# Nanobody substitutions at a peptidoglycan peptidase interface

The target is a peptidoglycan peptidase from unclassified Flavobacteriales.

Target sequence: MIKLLFLHKSHKPYSFLWLFIIIACANFYCTKNNTLKFQNGDLLFQDLDSSPLCDAIEKVTNSIDDLNFSHVGIITLINKKEYVLEAFVNGVDTIPLKQFLKRSLNQDNEPKVIVGRLKEEFSSYIPKAIENGFELIGKEYDEEFKINNDKFYCSELIYEIFLNSNNNSLFELQPMTYKHDDKIIDIWVEYFNKLGIPVPESEPGINPGGISLSNKINIIHKFY

Starting nanobody, numbered sequentially along the chain: AVQLQASGGGFVQPGGSLRLSCAASGFTFSYYNMGWFRQAPGKEREFVSAISRKGGSTYYADSVKGRFTISRDNSKNTVYLQMNSLRAEDTATYYCAAVIGSGFEEDYIPYWGQGTQVTVSS

Predicted starting complex, target first:
């Protein structure tokens, strides 16, 4: 299990007592860290550092436990390896779970990620949702934040992959707001001006914080 | 069961050519980026070439640029590696691999073929 601490130069020559202490401590930490097993369909709510745009997203959304999420992805297991399907700056794609977790850390080097799992009665939707997500790999990131334009932002991807044949999704659209304290935040005004479109205040959409509040999921793990 | 069946290896003189094929089954081929890796005896396996799932983008290791050409035929579930101007240092077992998304690192590749031997010797 543990390679290791036996070679640390700051310790005197190791005795059997030191070896047992080190092994016991490592076993204890490994036991604590082995409680989470990811499953297909697990939702990873992420606080992405640290652009003004990510902060503006977080300011205008409510989230579980008053946390600030600007991003969401979904676990897919492929040959027992863990990947995250997401819509991110380069569009719809998968990345290794370890890479997803490492890209936004707090000051204690903990991933700024909270894990949600669909309640058992919804778990049968997951295989088709993952398949739908794979069909969307390569689609562009939706910079306009518009539903039904064949481009996808992070939470829009999650909404889309859970659509059934009747155009109903497990997750609901809501009128979106770009306001804080009753004013559209200046960074959003500037953002949409650069795109040449008006701020789409009250247009249908979905955000990571809103998904985190769904009664269809349980929060099963908090990395931070 | 997923299978990646590599073929087309053999013995060839320096300057010669070979064409490798990798036939895939057991998954939806058009979802996967495909790649070729190689491993010479006593060395770590190394990246050779990759092609995006729709064929629009190709990537090559510096050591093979201009000599090797990757292609795919999604109607046949097959990826190809055309190897020209072969050199002694190209001698290796060549493995095809299937990757979903942009997972670049060898440890994150979910599917590997069994490999085909290429030997370049005078």
């Amino acid at each position: 299990m543990i390679k290791l601490l036996f070679l640390h130069k700051s310790h005197k020559p190791y005795s059997f007592l030191w070896l047992f202490i080190i092994i016991a401590c490592a076993n204890f930490y490994c036991t604590k860290n082995n409680t989470l097993k990811f499953q297909n369909g697990d939702l990873l709510f992420q606080d992405l550092d640290s652009s003004p745009l990510c902060d503006a997203i977080e300011k205008v959304t409510n989230s579980i436990d008053d946390l600030n999420f600007s991003h969401v992805g979904i676990i897919t297991l492929i040959n027992k390896k863990e990947y995250v399907l997401e819509a991110f700056v380069n569009g719809v794609d998968t990345i290794p779970l370890k890479q997803f977790l490492k890209r936004s850390l707090n000051q204690d080097n903990e991933p700024k990620v909270i894990v949600g799992r669909l309640k058992e009665e919804f778990s049968s939707y997951i295989p088709k949702a993952i398949e739908n997500g794979f069909e969307l790999i390569g689609k562009e990131y939706d910079e306009e934040f518009k539903i039904n334009n064949d481009k996808f932002y992070c939470s829009e991807l999650i909404y889309e992959i859970f659509l059934n044949s009747n155009n109903n999704s497990l997750f609901e659209l809501q009128p979106m707001t770009y306001k804080h304290d009753d004013k559209i935040i200046d960074i959003w005004v500037e953002y949409f001006n650069k795109l040449g479109i008006p701020v789409p205040e009250s247009e249908p959409g979905i955000n990571p914080g809103g998904i985190s509040l769904s009664n269809k999921i349980n929060i099963i793990h908090k990395f931070y | 069961a997923v299978q990646l069946q590599a073929s087309g290896g053999g013995f060839v003189q320096p300057g010669g050519s070979l064409r490798l094929s990798c036939a895939a089954s057991g998954f939806t081929f058009s979802y996967y980026n495909m790649g070729w890796f190689r491993q010479a005896p006593g060395k770590e396996r190394e990246f050779v070439s990759a092609i995006s799932r729709k064929g629009g983008s190709t990537y090559y290791a510096d050591s093979v640029k201009g000599r090797f050409t990757i292609s795919r035929d999604n109607s046949k579930n097959t990826v190809y590696l055309q190897m020209n101007s072969l050199r002694a240092e190209d001698t290796a077992t060549y493995y095809c691999a299937a990757v979903i998304g942009s997972g670049f690192e060898e440890d994150y590749i979910p599917y590997w073929g069994q490999g085909t031997q290429v030997t370049v010797s005078s």

Every structure and binding effect described here is computed rather than measured.

## The CDR3 loop and the CDR2 backbone contact

The first design changes binder glycine 103 to tyrosine in CDR3, where the glycine has no steady contact with the target. With this substitution, predicted affinity rises sharply, and the design becomes the parent sequence. Tyr103 lies against target Leu5, Ile95 and Pro96, the pose shifts, and binder Tyr108 gains a hydrogen bond to target Gln99. The ring probably helps by covering a nonpolar patch that glycine cannot reach.

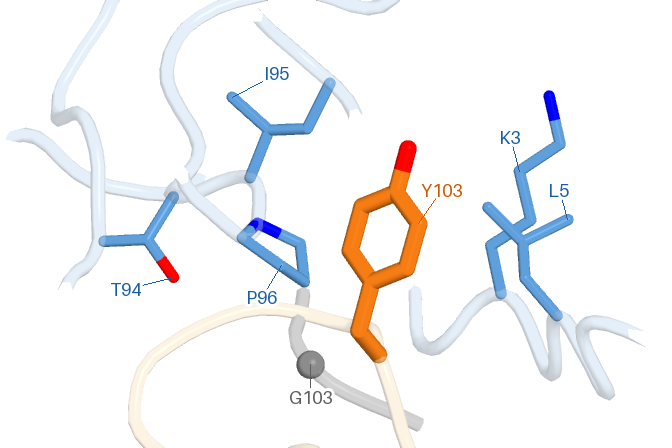
Glycine 103 to tyrosine, with the old residue in gray, the new one in orange, and target Lys3, Leu5, Thr94, Ile95 and Pro96 in blue. These views use one predicted model apiece and draw its polar contacts as dashes; the text counts only contacts that most of the models share.

In CDR2, arginine 53 to leucine replaces a residue that rests on target Ile137 and hydrogen bonds to the backbone of Phe134, Glu135 and Ile137. In terms of predicted binding, the design is inferior to the parent sequence. Leu53 only grazes Ile137. Its side chain cannot donate hydrogen bonds to backbone carbonyls, which likely explains the loss, and Arg53 stays.

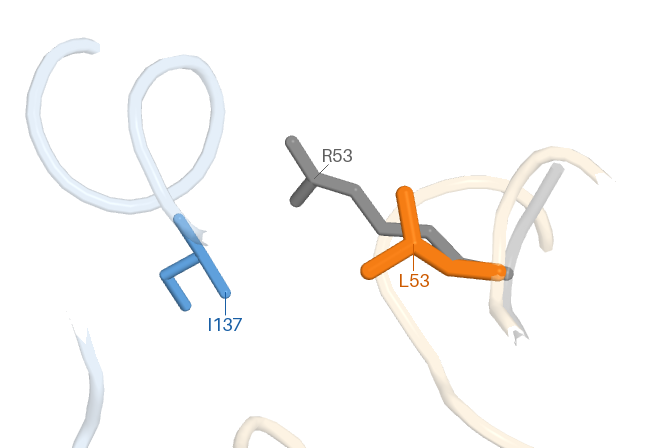
Arginine 53 to leucine beside target Ile137, with the old binder laid onto the new pose.

Glycine 101 to tyrosine alters a CDR3 residue in faint contact with target Asp93, Thr94 and Ile137. If this substitution is applied, binding is expected to go down steeply, so it is not kept. The binder can no longer be placed reliably on the target. There may be no room for a ring here, or the loop may need the backbone freedom of glycine.

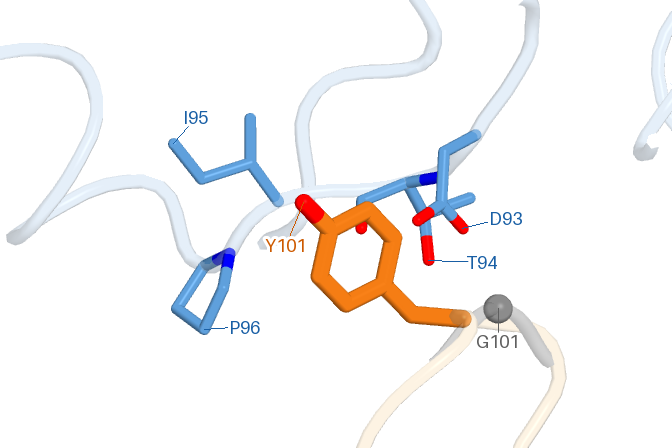
Glycine 101 to tyrosine, with the variant laid onto the earlier design's pose near target Asp93, Thr94, Ile95 and Pro96.

Proline 110 to glutamate removes a CDR3 ring that sits against target Ile78, at a position whose backbone hydrogen bonds to Asn79. Predicted affinity is greatly diminished versus the parent sequence, which is retained. No dependable bound arrangement emerges. A flexible, charged side chain plausibly costs the loop both rigidity and a nonpolar partner for Ile78.

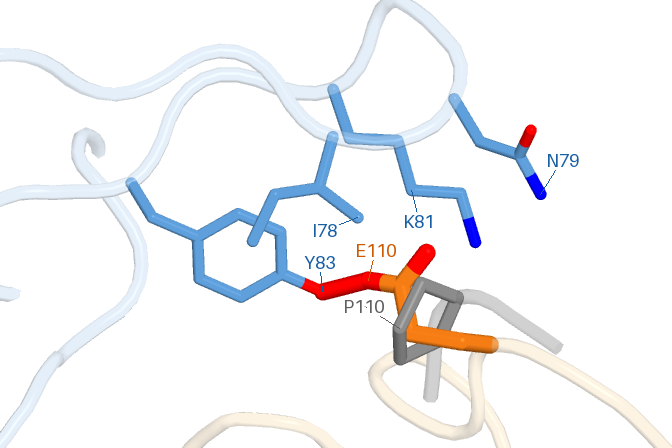
Proline 110 to glutamate, with target Ile78, Asn79, Lys81 and Tyr83.

Isoleucine 100 to tyrosine enlarges a CDR3 residue nestled among target Ile78, Thr94 and Phe134, with a backbone hydrogen bond to Thr94. Through this substitution, the binder's computed affinity falls sharply, and Ile100 stays. The resulting pose is too uncertain to assign contacts. A site that suits a branched aliphatic group may be unable to hold the longer, rigid phenol.

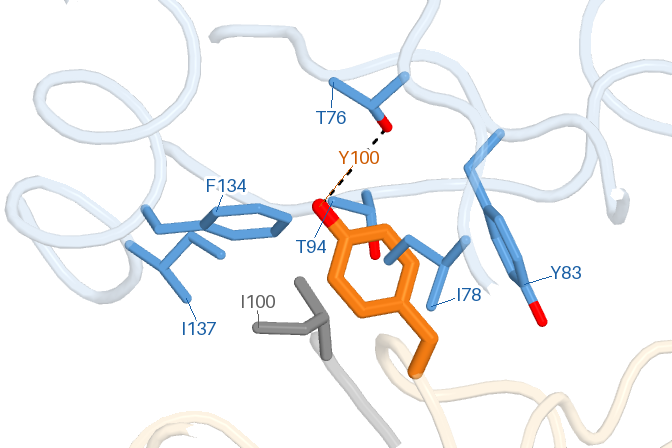
Isoleucine 100 to tyrosine among target Thr76, Ile78, Tyr83, Thr94, Phe134 and Ile137.

## The aromatic pair in CDR1

Tyrosine 32 to phenylalanine removes the hydroxyl from a binder residue that only brushes target Ile78. In modelled binding, this makes the design superior to the parent sequence, and it is carried forward alongside Tyr103. Phe32 settles onto Ile78 in a shifted pose, and binder Ile100 gains contact with target Tyr83. Two hydrogen bonds are lost, from binder Arg53 to the target Phe134 backbone and from the binder Ser102 backbone to target Asp93. A wholly nonpolar ring is probably easier to bury against isoleucine, and the added packing appears to outweigh those losses.

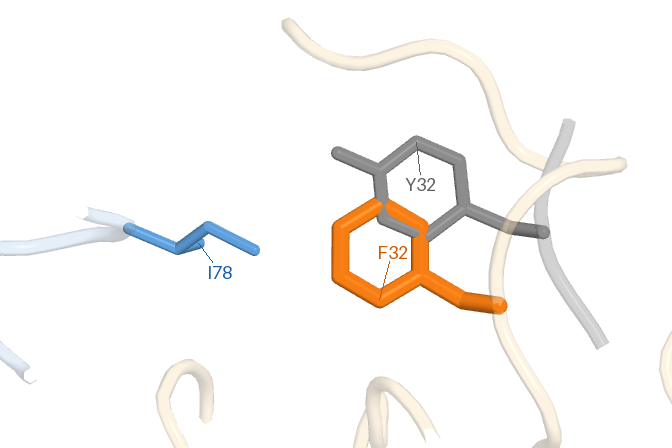
Tyrosine 32 to phenylalanine next to target Ile78.

Tyrosine 31 to arginine replaces the neighboring ring, which lies against target Phe134 and Glu135 and hydrogen bonds to the latter. If the binder takes this substitution, predicted binding goes down substantially, so Tyr31 remains. Arg31 forms a salt bridge with Glu135, but the pose moves. Binder Phe32, Ile100 and Tyr108 lose their packing against target Ile78, Tyr83 and Gln99, respectively, although binder Ser102 recovers its backbone bond to target Asp93. A complementary charge seems a poor replacement for the ring's fit against this helix.

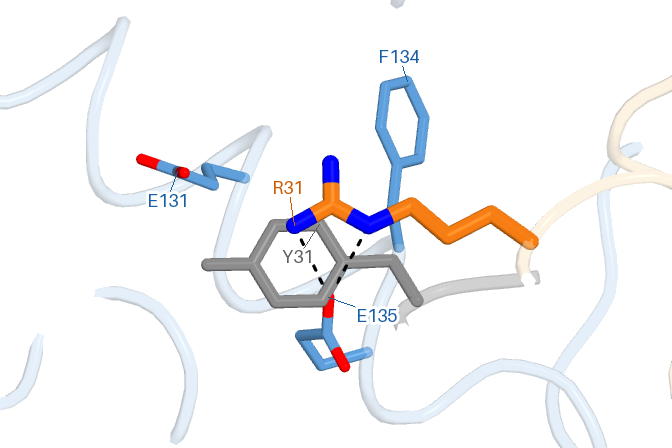
Tyrosine 31 to arginine, with target Glu131, Phe134 and Glu135.

## The C-terminal half of CDR3

Proline 110 to asparagine puts a neutral polar residue at the position that contacts target Ile78 and Asn79. Computed affinity is much diminished versus the parent sequence, and Pro110 is kept. As with glutamate, no trustworthy pose is found. Since both a charged and a neutral replacement fare badly, the likelier cause is the loss of proline's nonpolar ring and backbone constraint.

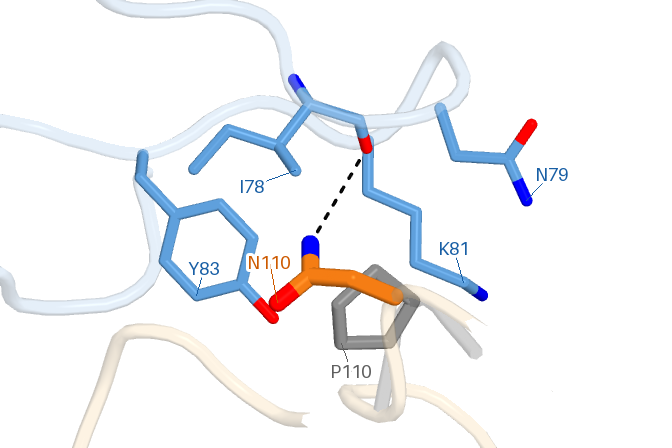
Proline 110 to asparagine, with target Ile78, Asn79, Lys81 and Tyr83.

Aspartate 107 to phenylalanine changes a binder residue whose backbone hydrogen bonds to target Lys81. Modified in this way, the binder shows a large fall in predicted affinity, and the parent sequence stands. Phe107 keeps the backbone bond in a shifted pose and adds no packing. The contacts do not explain the loss, though aspartate may help shape the loop.

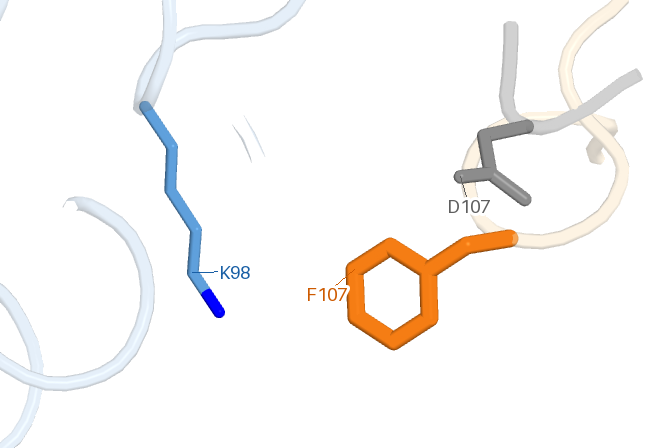
Aspartate 107 to phenylalanine, shown with target Lys98.

Tyrosine 111 to arginine replaces a binder ring that leans on target Ile78 and Asn79. For binding the target, the design is predicted to be far inferior to the parent sequence and is set aside. Its position on the target becomes uncertain. Arginine, being flexible and charged, presumably cannot supply the broad aromatic face that covers these residues.

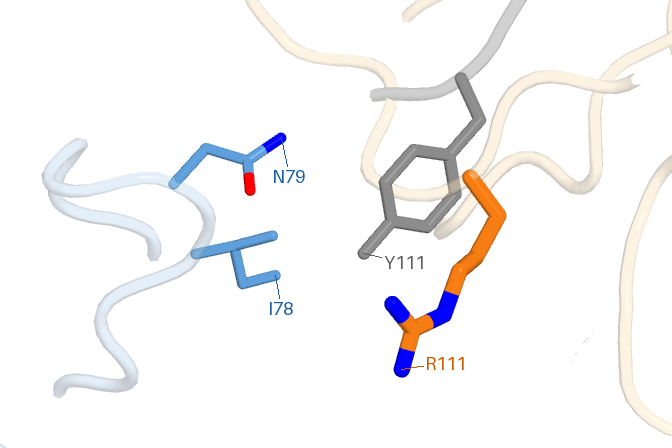
Tyrosine 111 to arginine beside target Ile78 and Asn79.

Glutamate 105 to aspartate shortens a binder side chain that has no lasting target contact. If this substitution is made, modelled binding goes down, so Glu105 stays. Asp105 also lacks steady contact, yet the pose shifts. Binder Arg53 loses packing against target Ile137, as does binder Ile100 against target Tyr83 and Thr94. Hydrogen bonds appear from Arg53 to the target Glu135 backbone and from the binder Ser102 backbone to target Asp93. The effect is probably indirect, acting through loop conformation.

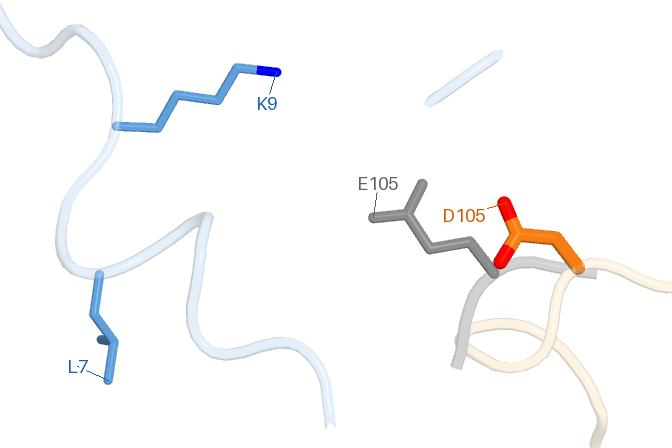
Glutamate 105 to aspartate, shown with target Leu7 and Lys9.

## CDR2 and the target's N-terminus

Tyrosine 59 to arginine replaces a CDR2 ring in contact with target Leu4 and Phe6. Predicted affinity is diminished relative to the parent sequence, which keeps Tyr59. Arg59 finds no stable partner on the target, and in the altered pose binder Arg53 no longer rests on target Ile137. A charged group is likely a poor match for these two hydrophobic N-terminal residues.

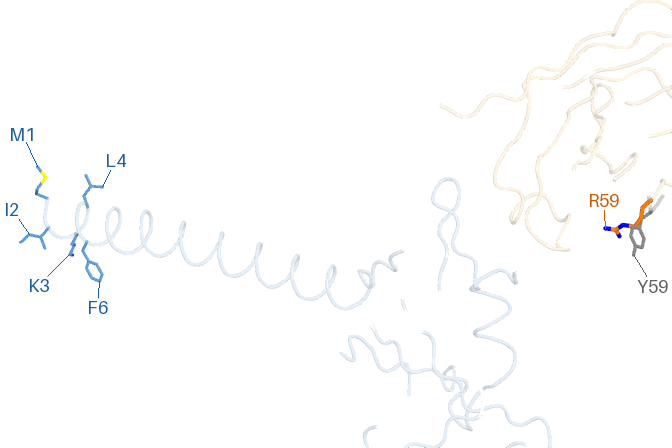
Tyrosine 59 to arginine, with target Met1, Ile2, Lys3, Leu4 and Phe6.

## The target's strands and the flanking helix and loop

Isoleucine 109 to valine trims one carbon from a CDR3 residue that lightly touches target Lys81 and Tyr83. With this substitution, computed affinity rises, and the design becomes the parent sequence. Val109 touches the same residues just as lightly, but the pose adjusts. Binder Ile100 gains packing against target Ile95 and Pro96 while giving up Ile78, and binder Gly101 loses a backbone hydrogen bond to target Thr94. Local contacts do not account for the gain, which may come from a reseating of CDR3 on the strands.

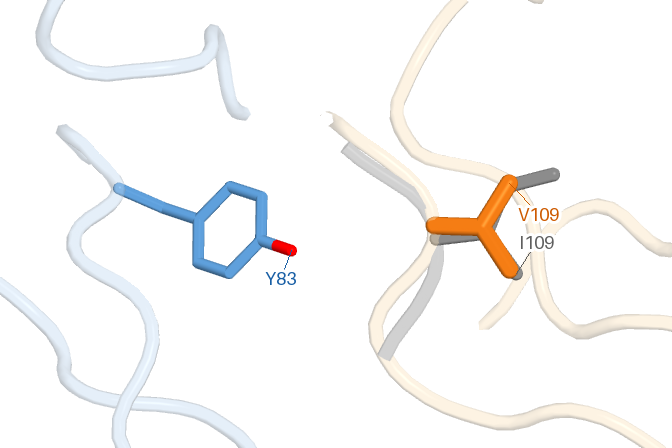
Isoleucine 109 to valine next to target Tyr83.

Tyrosine 31 to aspartate exchanges the CDR1 ring on target Phe134 and Glu135 for a short acidic side chain. In terms of expected binding, the design is far inferior to the parent sequence and is not kept. Asp31 places a negative charge near that of Glu135, and the pose shifts. Binder Phe32, Arg53 and Ile100 lose packing against target Ile78, Ile137 and Tyr83, respectively. In exchange, Ile100 reaches target Ile78 and Phe134, and Arg53 bonds to the Glu135 backbone. Repulsion may contribute, but arginine also fares badly here, which points to the missing ring as the shared cause.

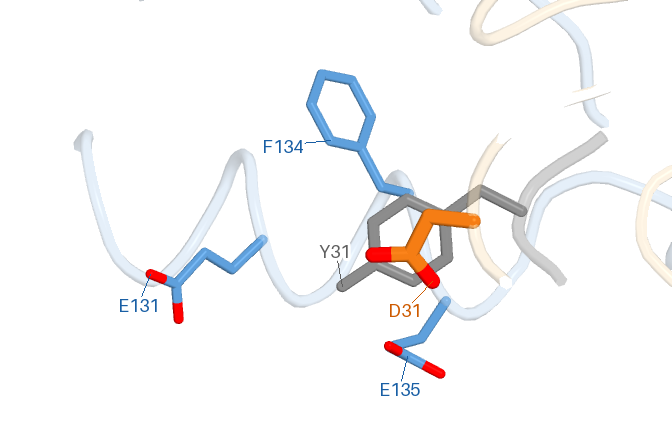
Tyrosine 31 to aspartate, with target Glu131, Phe134 and Glu135.

Tyrosine 111 to glutamate puts an acid in place of the CDR3 ring that covers target Ile78 and Asn79. If it is applied, binding is predicted to go down sharply, so Tyr111 remains. Glu111 hydrogen bonds to Asn79, but the ring's packing is gone, the pose moves, and binder Asp107 loses its backbone bond to target Lys81. Together with the arginine result, this suggests that neither charge can stand in for the aromatic surface.

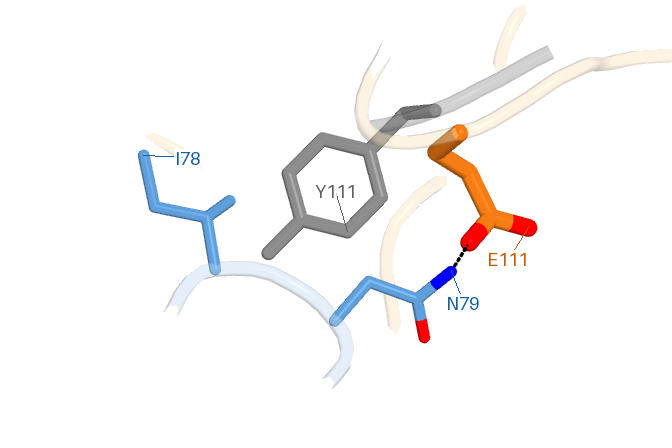
Tyrosine 111 to glutamate beside target Ile78 and Asn79.

## The interface as a whole

The best design combines glycine 103 to tyrosine, tyrosine 32 to phenylalanine and isoleucine 109 to valine. Its predicted binding is far better than that of the starting sequence, and its interface is modelled with confidence.

Final sequence: AVQLQASGGGFVQPGGSLRLSCAASGFTFSYFNMGWFRQAPGKEREFVSAISRKGGSTYYADSVKGRFTISRDNSKNTVYLQMNSLRAEDTATYYCAAVIGSYFEEDYVPYWGQGTQVTVSS

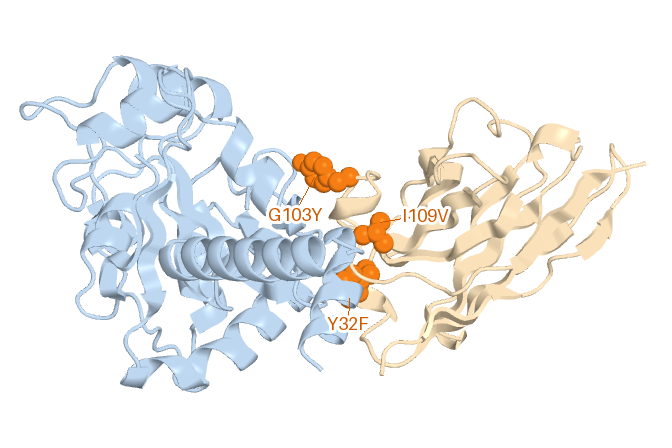
The whole final complex, with the target in pale blue, the binder in pale orange, and the side chains that differ from the start as orange spheres.

The predictions favor a binder that covers the target's strands with well-fitted nonpolar and aromatic side chains. Binder position 100 suits a branched aliphatic residue against target Tyr83 and Thr94 to Pro96, while tyrosines at binder positions 103 and 108 cover the area around target Pro96 and Gln99. Target Ile78 is best met by binder Phe32, the rigid Pro110 and the aromatic Tyr111, with the last two also engaging target Asn79. Binder position 31 favors tyrosine against target Phe134 and Glu135, and position 53 favors a long hydrogen bond donor that reaches the target backbone at Ile137.

Among the binder's supporting positions, the predictions favor valine over isoleucine at 109 and the retention of Tyr59, Glu105 and Asp107, whose backbone bonds to target Lys81. They disfavor bulky rings at 100, 101 and 107, leucine at 53, and polar replacements for Pro110. They also disfavor charged residues in place of the tyrosines at 31, 59 and 111, even where the exchange creates a salt bridge or a hydrogen bond.